A minibinder against a DUF5753 domain

A phenylalanine sits in a loop of our target, between a leucine and a proline, offering a binder an aromatic ring amid charged neighbours. The target is a DUF5753 domain-containing protein from Actinomycetes, and the binder was a helical miniprotein of 93 residues. Every complex here was modelled, and every binding outcome is a prediction drawn from those models, with nothing measured.

The target sequence: MSRRADRSAQSLQQIEDSDWGDPPADATRLISTVHRLRRKPLGLLTAEDVRLLLGQHVGVPFLVPRALAMLEEDPLCEGDLFPGDLLVSTLRVPLAHWHTHPDRLERLERVLASIDPAAEDFDDFVRSRIAAFREQLRA

The starting binder: SELEEFEELLEAVLKRLVKKYGLPKEDASEILALLKAKAREDPGPNLEDVIFAVVDVIKGAKGNIEKAISKIKRIIREGFNVDEVAKEVDKLR

Predicted complex (target, then binder):
């Protein structure tokens, strides 16, 4: 009996078994992009694609491992907005996810610890989002 | 707050556009002020849409950035709210 072992070849639409359909003709760019990205194979998602989807809380359990892999290579990697924008979207994932996946939280904590505090592209906004996340964890 | 986070995100994005994509500092400051004022007046449900639209237009402008900036500013000034501004800026792509 064959199993679907390679999730990177599947889209979120396939994994979640849910077709959102085409976006409306007057959809904002954000809405139309989310609809399109749900049909894109996970293995082809760029840092920007993952940033956008996670920022909208779409596909969280399946995309967090991909975000962590990218962040482990470069914690300040950049989608389309600024250095660290993927990290910011990852930090916006609801706390419930981190509570139910302590292994993923450990990976995220190592990513945070790896950031050079003096890095030129370590923007104050990214620093503030890290601080807010740590405060949320303590509560 | 969501509005506070939007303003900080917008500032980080505009700083990046200045540093790497040819947006003059004076124009970035004006866009920041115009969009902050618009968002504070009527925030709407999808504040980030306008950021994505502005980024795409500025990054895609290449050698015509002055025209793009002029159009973006006019759209922000004339728009009823941030959602309308985002849709109108997105048409410049």
């Amino acid at each position: 009996m064959s199993r679907r072992a390679d999730r990177s070849a599947q889209s979120l639409q396939q994994i979640e078994d849910s077709d959102w359909g085409d976006p409306p003709a007057d959809a904002t760019r954000l809405i139309s992009t989310v609809h399109r990205l749900r049909r894109k194979p996970l293995g082809l998602l760029t840092a920007e694609d993952v940033r956008l989807l996670l920022g909208q809380h779409v596909g969280v359990p399946f995309l967090v491992p991909r975000a962590l892999a990218m962040l482990e290579e470069d914690p300040l990697c950049e989608g389309d907005l600024f250095p660290g924008d993927l990290l910011v979207s990852t930090l916006r994932v609801p706390l419930a996810h981190w509570h139910t996946h302590p292994d993923r939280l450990e990976r995220l904590e190592r990513v945070l610890a790896s950031i050079d505090p003096a890095a030129e592209d370590f923007d104050d906004f990214v620093r503030s989002r890290i601080a807010a996340f740590r405060e949320q964890l303590r509560a | 707050s969501e509005l506070e986070e939007f303003e900080e995100l917008l500032e980080a994005v505009l700083k990046r556009l200045v540093k790497k994509y040819g947006l003059p500092k004076e124009d970035a400051s004006e866009i920041l002020a115009l969009l902050k004022a618009k968002a504070r007046e009527d925030p709407g449900p999808n504040l980030e849409d306008v950021i994505f639209a502005v980024v795409d237009v500025i990054k895609g402008a290449k050698g015509n950035i002055e025209k793009a900036i002029s159009k973006i500013k006019r759209i922000i000034r004339e728009g009823f709210n941030v959602d309308e501004v985002a849709k109108e800026v997105d048409k410049l792509r």

That phenylalanine is the target's F82. At the start, the binder's helix 1 lay across it and the target's F125, while helix 3 met the target's T28, R29, L30 and L81, with helix 5 alongside. Each round mutated the best binder so far, which we will call the reference.

Round one tried D56E in helix 3, and predicted binding was about unchanged. The aspartate had formed a salt bridge with the target's R29 while lying near the like-charged D80. The longer glutamate kept the bridge and avoided D80, but to no evident benefit, so the start remained the reference.

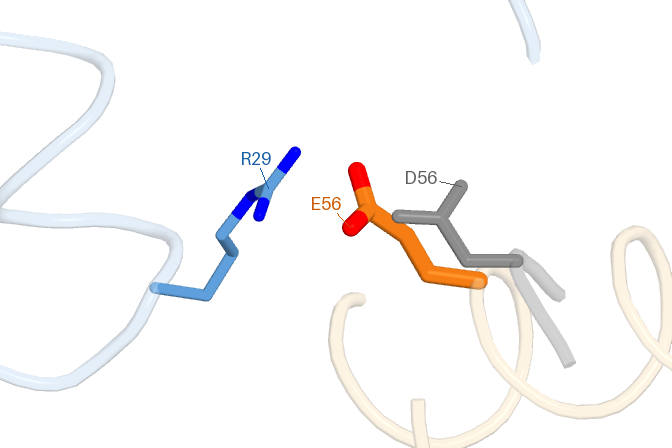
D56E beside the target's R29, with the old side chain gray, the new one orange and target residues blue. Here and below, any dashes link polar atoms that lie close in one sampled model; the description keeps to bonds found in a majority of the models.

Round two paired E48M/V55I, also in helix 3, and the binder was less likely to bind, by the model. Methionine gave up a salt bridge with the target's R92 and merely grazed L81, while isoleucine rested on L81 as valine had. The lost charge pair may have mattered, but the two mutations were not separated.

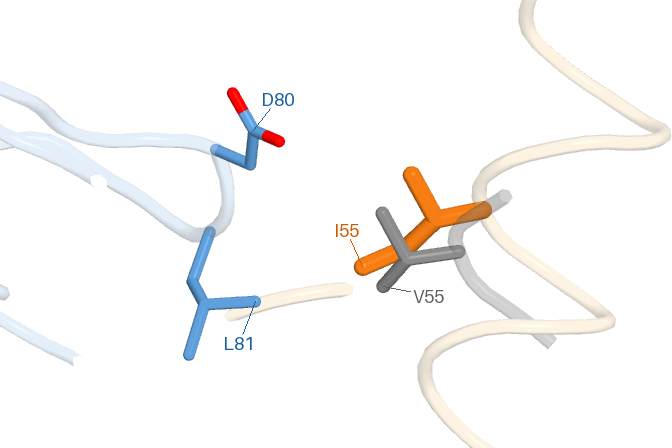
V55I with the target's D80 and L81.

R16N, in helix 1, came in round three and left expected affinity much the same. Arginine had paired with the target's E78 and lain against F82 and P83. Asparagine kept F82 and hydrogen-bonded to E78 and the L81 backbone. The binder's K20 took over the salt bridge, perhaps compensating.

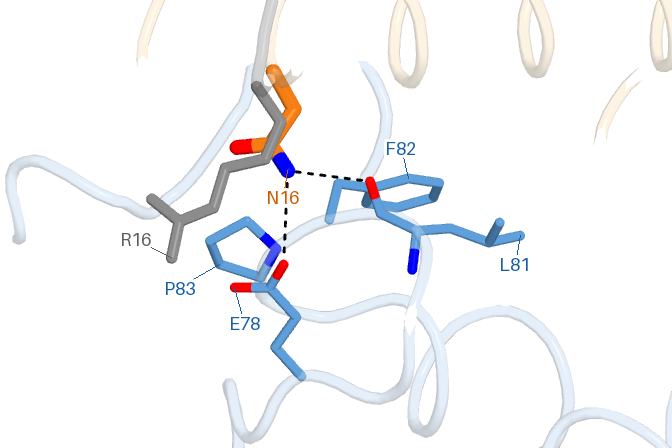
R16N among the target's E78, L81, F82 and P83.

In round four, E8H/A12M in helix 1 was predicted to bind more weakly. Histidine stayed on the target's F125, and methionine added D123 to alanine's contacts with F82 and F125. The binder's L9, however, lost F125. A larger residue at position 12 may crowd these rings, though histidine could also be responsible.

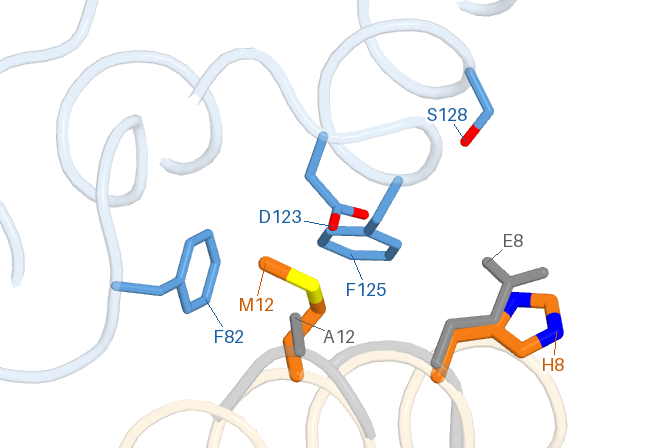
E8H/A12M near the target's F82, D123 and F125.

Round five's E8D made no real difference to the prediction. Aspartate leaned on the target's F125 just as glutamate had, so the shorter acid apparently sufficed.

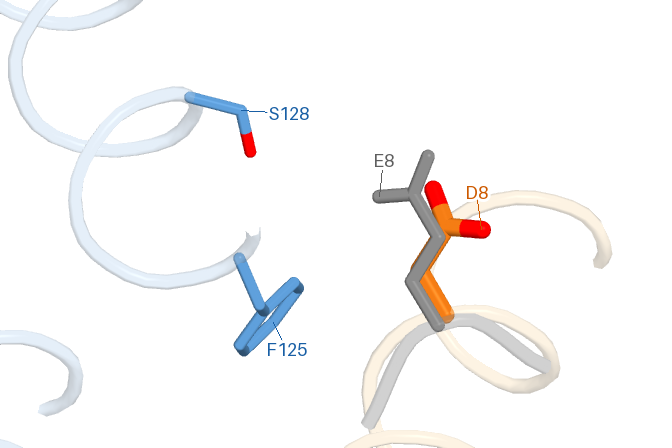
E8D next to the target's F125 and S128.

Round six brought E5W/A53Y, which was expected to enhance affinity. In helix 1, glutamate's salt bridge with the target's R129 gave way to a tryptophan nestled against V88, R92, F125 and R129. A broad indole suits such a surface, since it can cover both hydrophobic groups and arginine side chains. In helix 3, where alanine had made no lasting contact, tyrosine lay against the target's R29 and hydrogen-bonded to the backbone of R29 and L30. Both mutations entered the reference, even though the binder's E48 lost its bridge to R92.

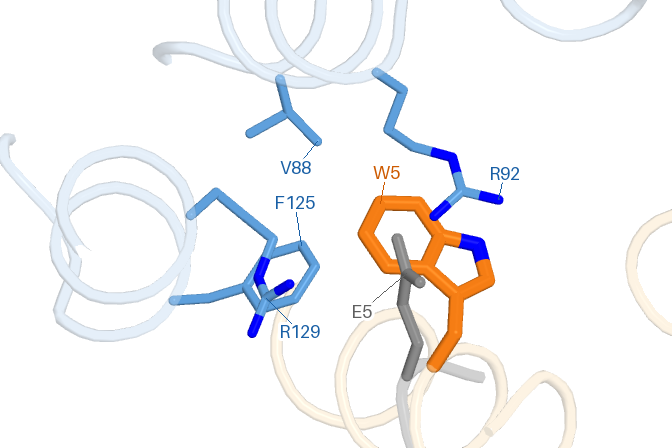
E5W with the target's V88, R92, F125 and R129.

With W5E/F52Q in round seven, the binder was less likely to bind, by the model. Glutamate regained the bridge to the target's R129 but left V88 and R92. In helix 3, glutamine traded phenylalanine's packing against the target's L30, R51 and L81 for a hydrogen bond to D80. Both mutations removed aromatic surface, and either could have contributed.

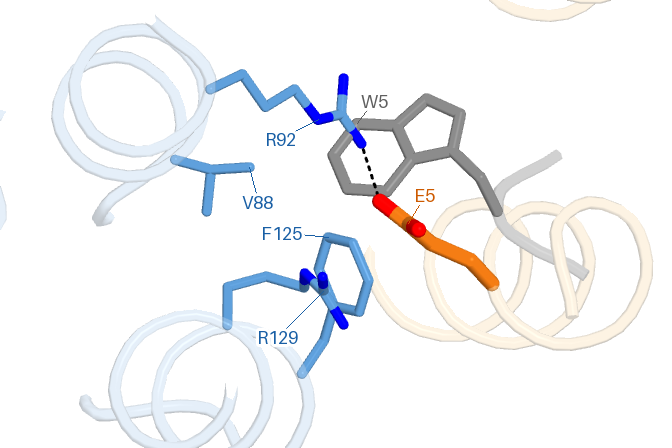
W5E facing the target's V88, R92, F125 and R129.

Round eight placed V82N in helix 5, and the model expected reduced affinity. Valine had no stable contact, whereas asparagine reached the target's T28. Meanwhile the binder's W5, F52 and Y53 each lost a contact, suggesting that this polar replacement shifted the whole fit.

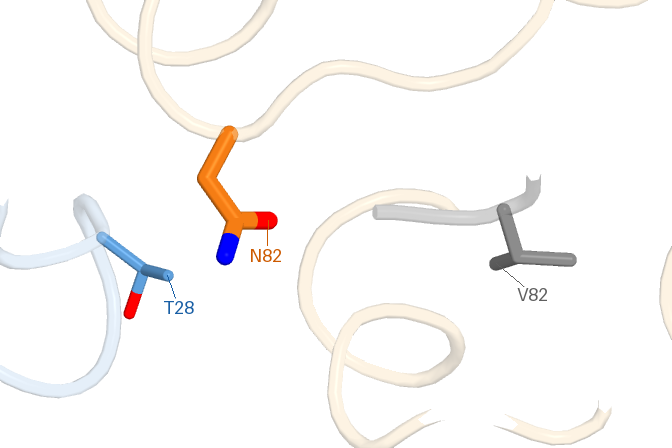
V82N by the target's T28, with the old binder laid onto the new pose.

Round nine, E8M/L9I in helix 1, gave a binder predicted to bind more weakly. Methionine stayed on the target's F125 but could not keep the salt bridge that glutamate made with R129 in this reference. Isoleucine added F125 to leucine's contact with F82. The missing charge is one possible cause, and a branched residue less comfortable in a helix is another.

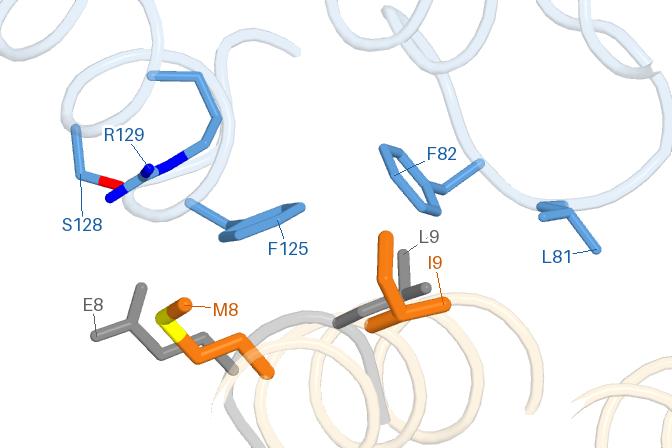
E8M/L9I near the target's F82, F125 and R129.

Round ten applied R16N to the current reference, where it was expected to reduce affinity. The local exchange matched round three, including K20's bridge to the target's E78. This time, though, the binder's F52 slipped off R51 and L81, which may explain the difference.

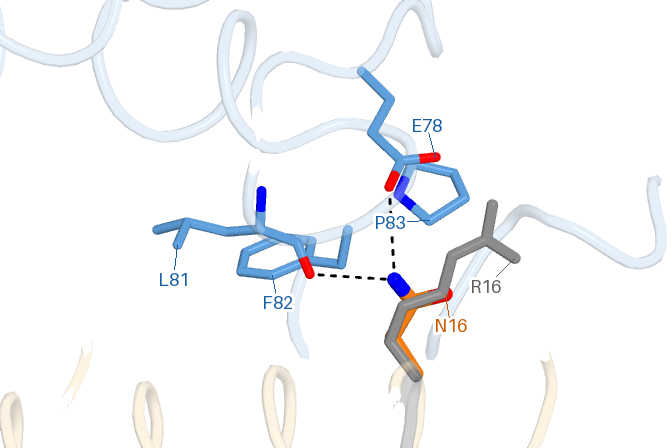
R16N alongside the target's E78, L81, F82 and P83.

In round eleven, W5E alone was predicted to bind far more weakly. Glutamate still touched the target's F125 and paired with R129, but it abandoned V88 and R92, and the binder's E8 lost its own bridge to R129. With Y53 still present, this isolated the tryptophan's value: covering the pocket seems to count for much more than a charge pair there.

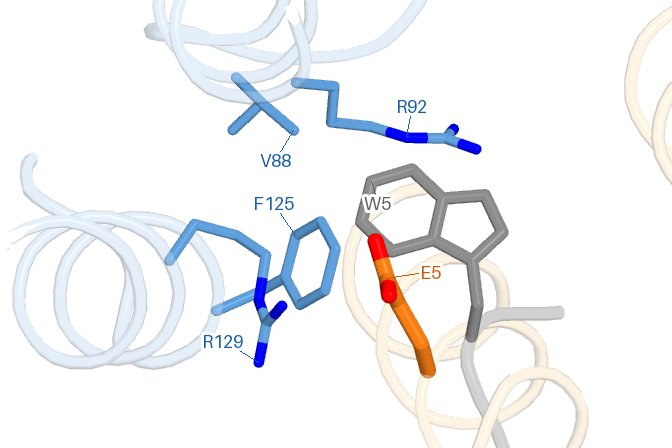
W5E against the target's V88, R92, F125 and R129.

Round twelve tested D49Q in helix 3, and the binder was more likely to bind, by the model. Aspartate had rested against the target's T28 and L30. Glutamine kept both and added a hydrogen bond to T28, with no other contacts changing. A longer, neutral amide plausibly reaches the threonine better and sits more easily beside a leucine. This became the reference.

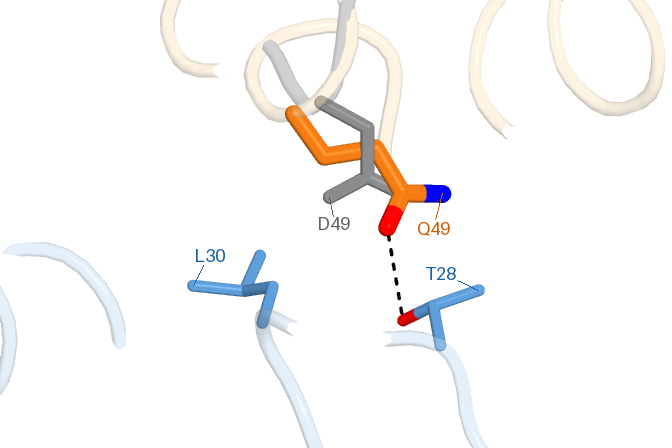
D49Q with the target's T28 and L30.

R16N/A86N followed in round thirteen and was expected to reduce affinity sharply. N16 made its familiar hydrogen bonds and lost the target's P83, while N86 in helix 5 reached R29, where alanine had no regular contact. The binder's Q49 lost both its bond to T28 and its contact with L30, so the pair may have unsettled that patch.

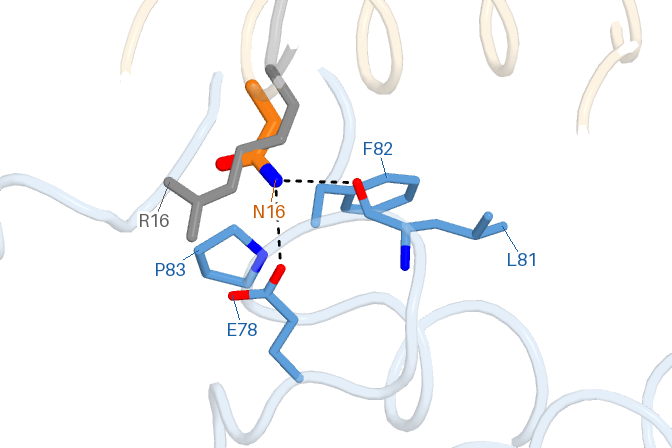
R16N amid the target's E78, L81, F82 and P83.

Round fourteen combined W5E/D56E, and predicted binding was much weaker. E5 formed salt bridges with the target's R92 and R129 but lost V88, while E56 kept the bridge to R29. Given round eleven, losing tryptophan was the likelier cause, and the added charge pairs did not make up for it.

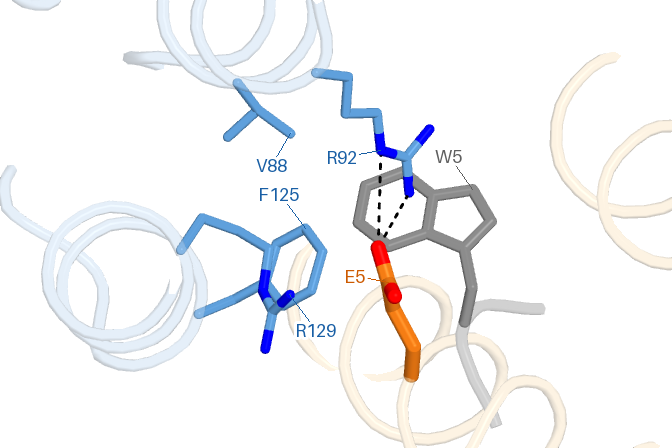
W5E beside the target's V88, R92, F125 and R129.

Round fifteen's I51T/D56E left the binder far less likely to bind, by the model. Neither isoleucine nor threonine at position 51, in helix 3, held a contact with the target, and E56 again paired with R29. The contacts do not explain this result. Threonine may have weakened the binder's own core, but it was never tested alone.

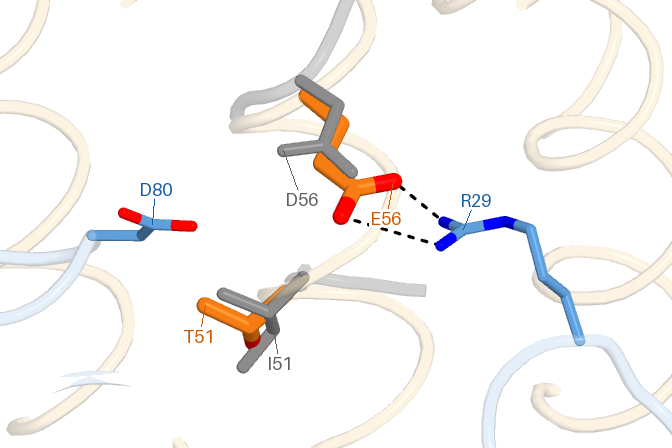
I51T/D56E with the target's R29 and D80.

In round sixteen, E48P/R93N left expected affinity about level. Glutamate had only brushed the target's Q56, and proline made no lasting contact. At the binder's tail, asparagine removed a like charge beside the target's R29, but also most of the packing there. The reference stood.

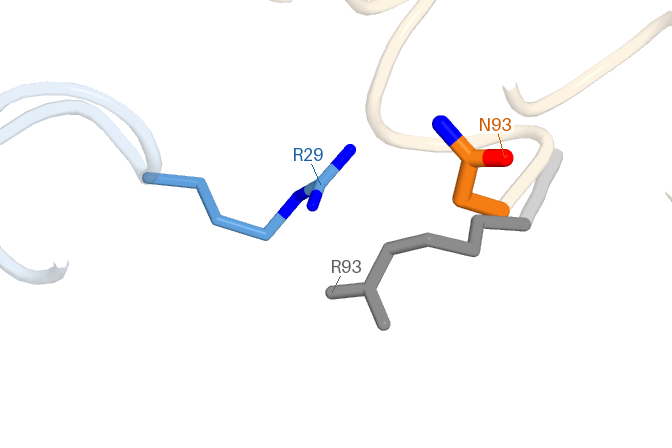
R93N near the target's R29.

Round seventeen returned to R16N, with no appreciable change in predicted binding. Asparagine touched the target's F82 and bonded to the L81 backbone, while the binder's K20 again paired with E78. Here F52 kept its contacts, consistent with the swap being tolerated when the rest of the interface holds.

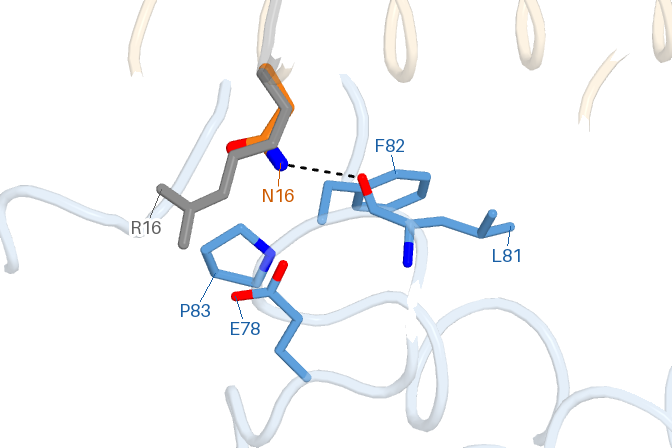
R16N and the target's E78, L81, F82 and P83.

W5E/V82N, in round eighteen, was predicted to bind much more weakly. E5 bridged to the target's R92 and R129 without covering V88, N82 touched T28, and the binder's V13 came off L81. Each mutation had been unfavourable alone, so both may have contributed.

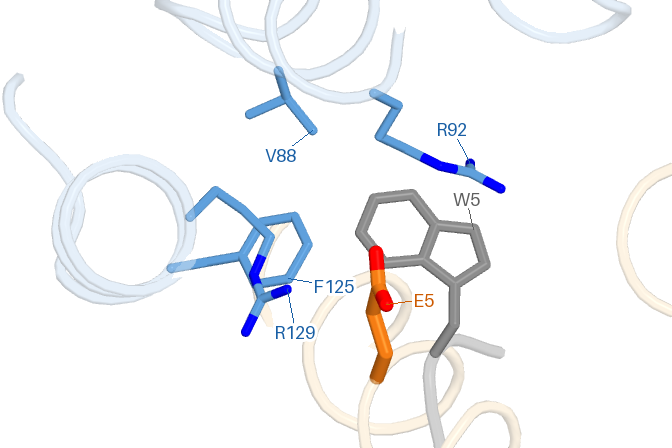
W5E among the target's V88, R92, F125 and R129.

Round nineteen made E66S in helix 4, and expected affinity held steady. Neither side chain had a persistent contact with the target, as fits a position away from the interface.

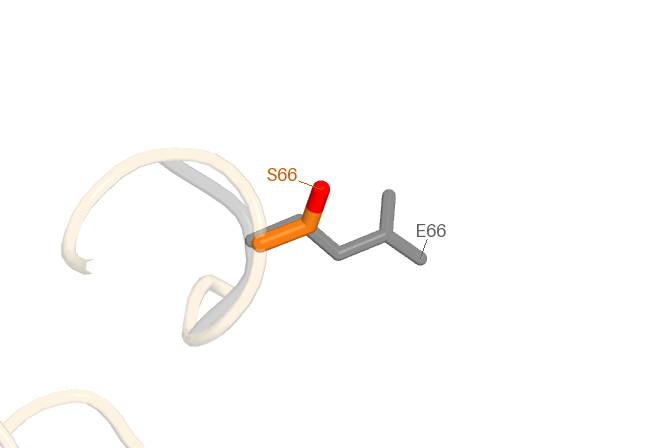
E66S, with no target residue close enough to be drawn.

The best design was therefore the reference from round twelve, carrying E5W/D49Q/A53Y. It was predicted to bind far more tightly than the start, with a confidently modelled interface.

Its sequence: SELEWFEELLEAVLKRLVKKYGLPKEDASEILALLKAKAREDPGPNLEQVIFYVVDVIKGAKGNIEKAISKIKRIIREGFNVDEVAKEVDKLR

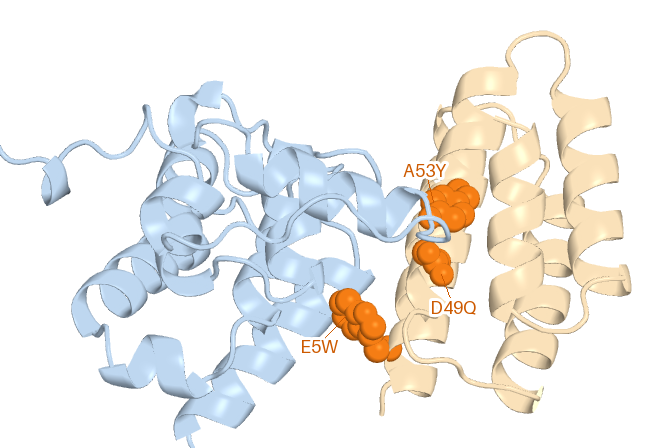
The whole final complex, with the target pale blue, the binder pale orange and side chains that differ from the start as orange spheres.

So what does this target want? Above all, the predictions favour a large aromatic, tryptophan, at binder position 5, covering the target's V88, R92, F125 and R129. They favour a neutral amide at 49 to bond with the target's T28. The best design also had tyrosine at 53 against the target's R29 and phenylalanine at 52 over L30, R51 and L81, though neither was tested alone.

Along helix 1, the models support keeping an acid at 8 and the hydrophobic L9, A12 and V13 over the target's L81, F82 and F125. Arginine at 16 was the safer choice, while either acid at 56 could pair with the target's R29. The predictions argue against trading aromatic packing for salt bridges and against asparagine at 82. More tentatively, they caution against bulk at 12 and polar replacements at 51 and 86, since even positions that made no steady contact may help hold the interface in place.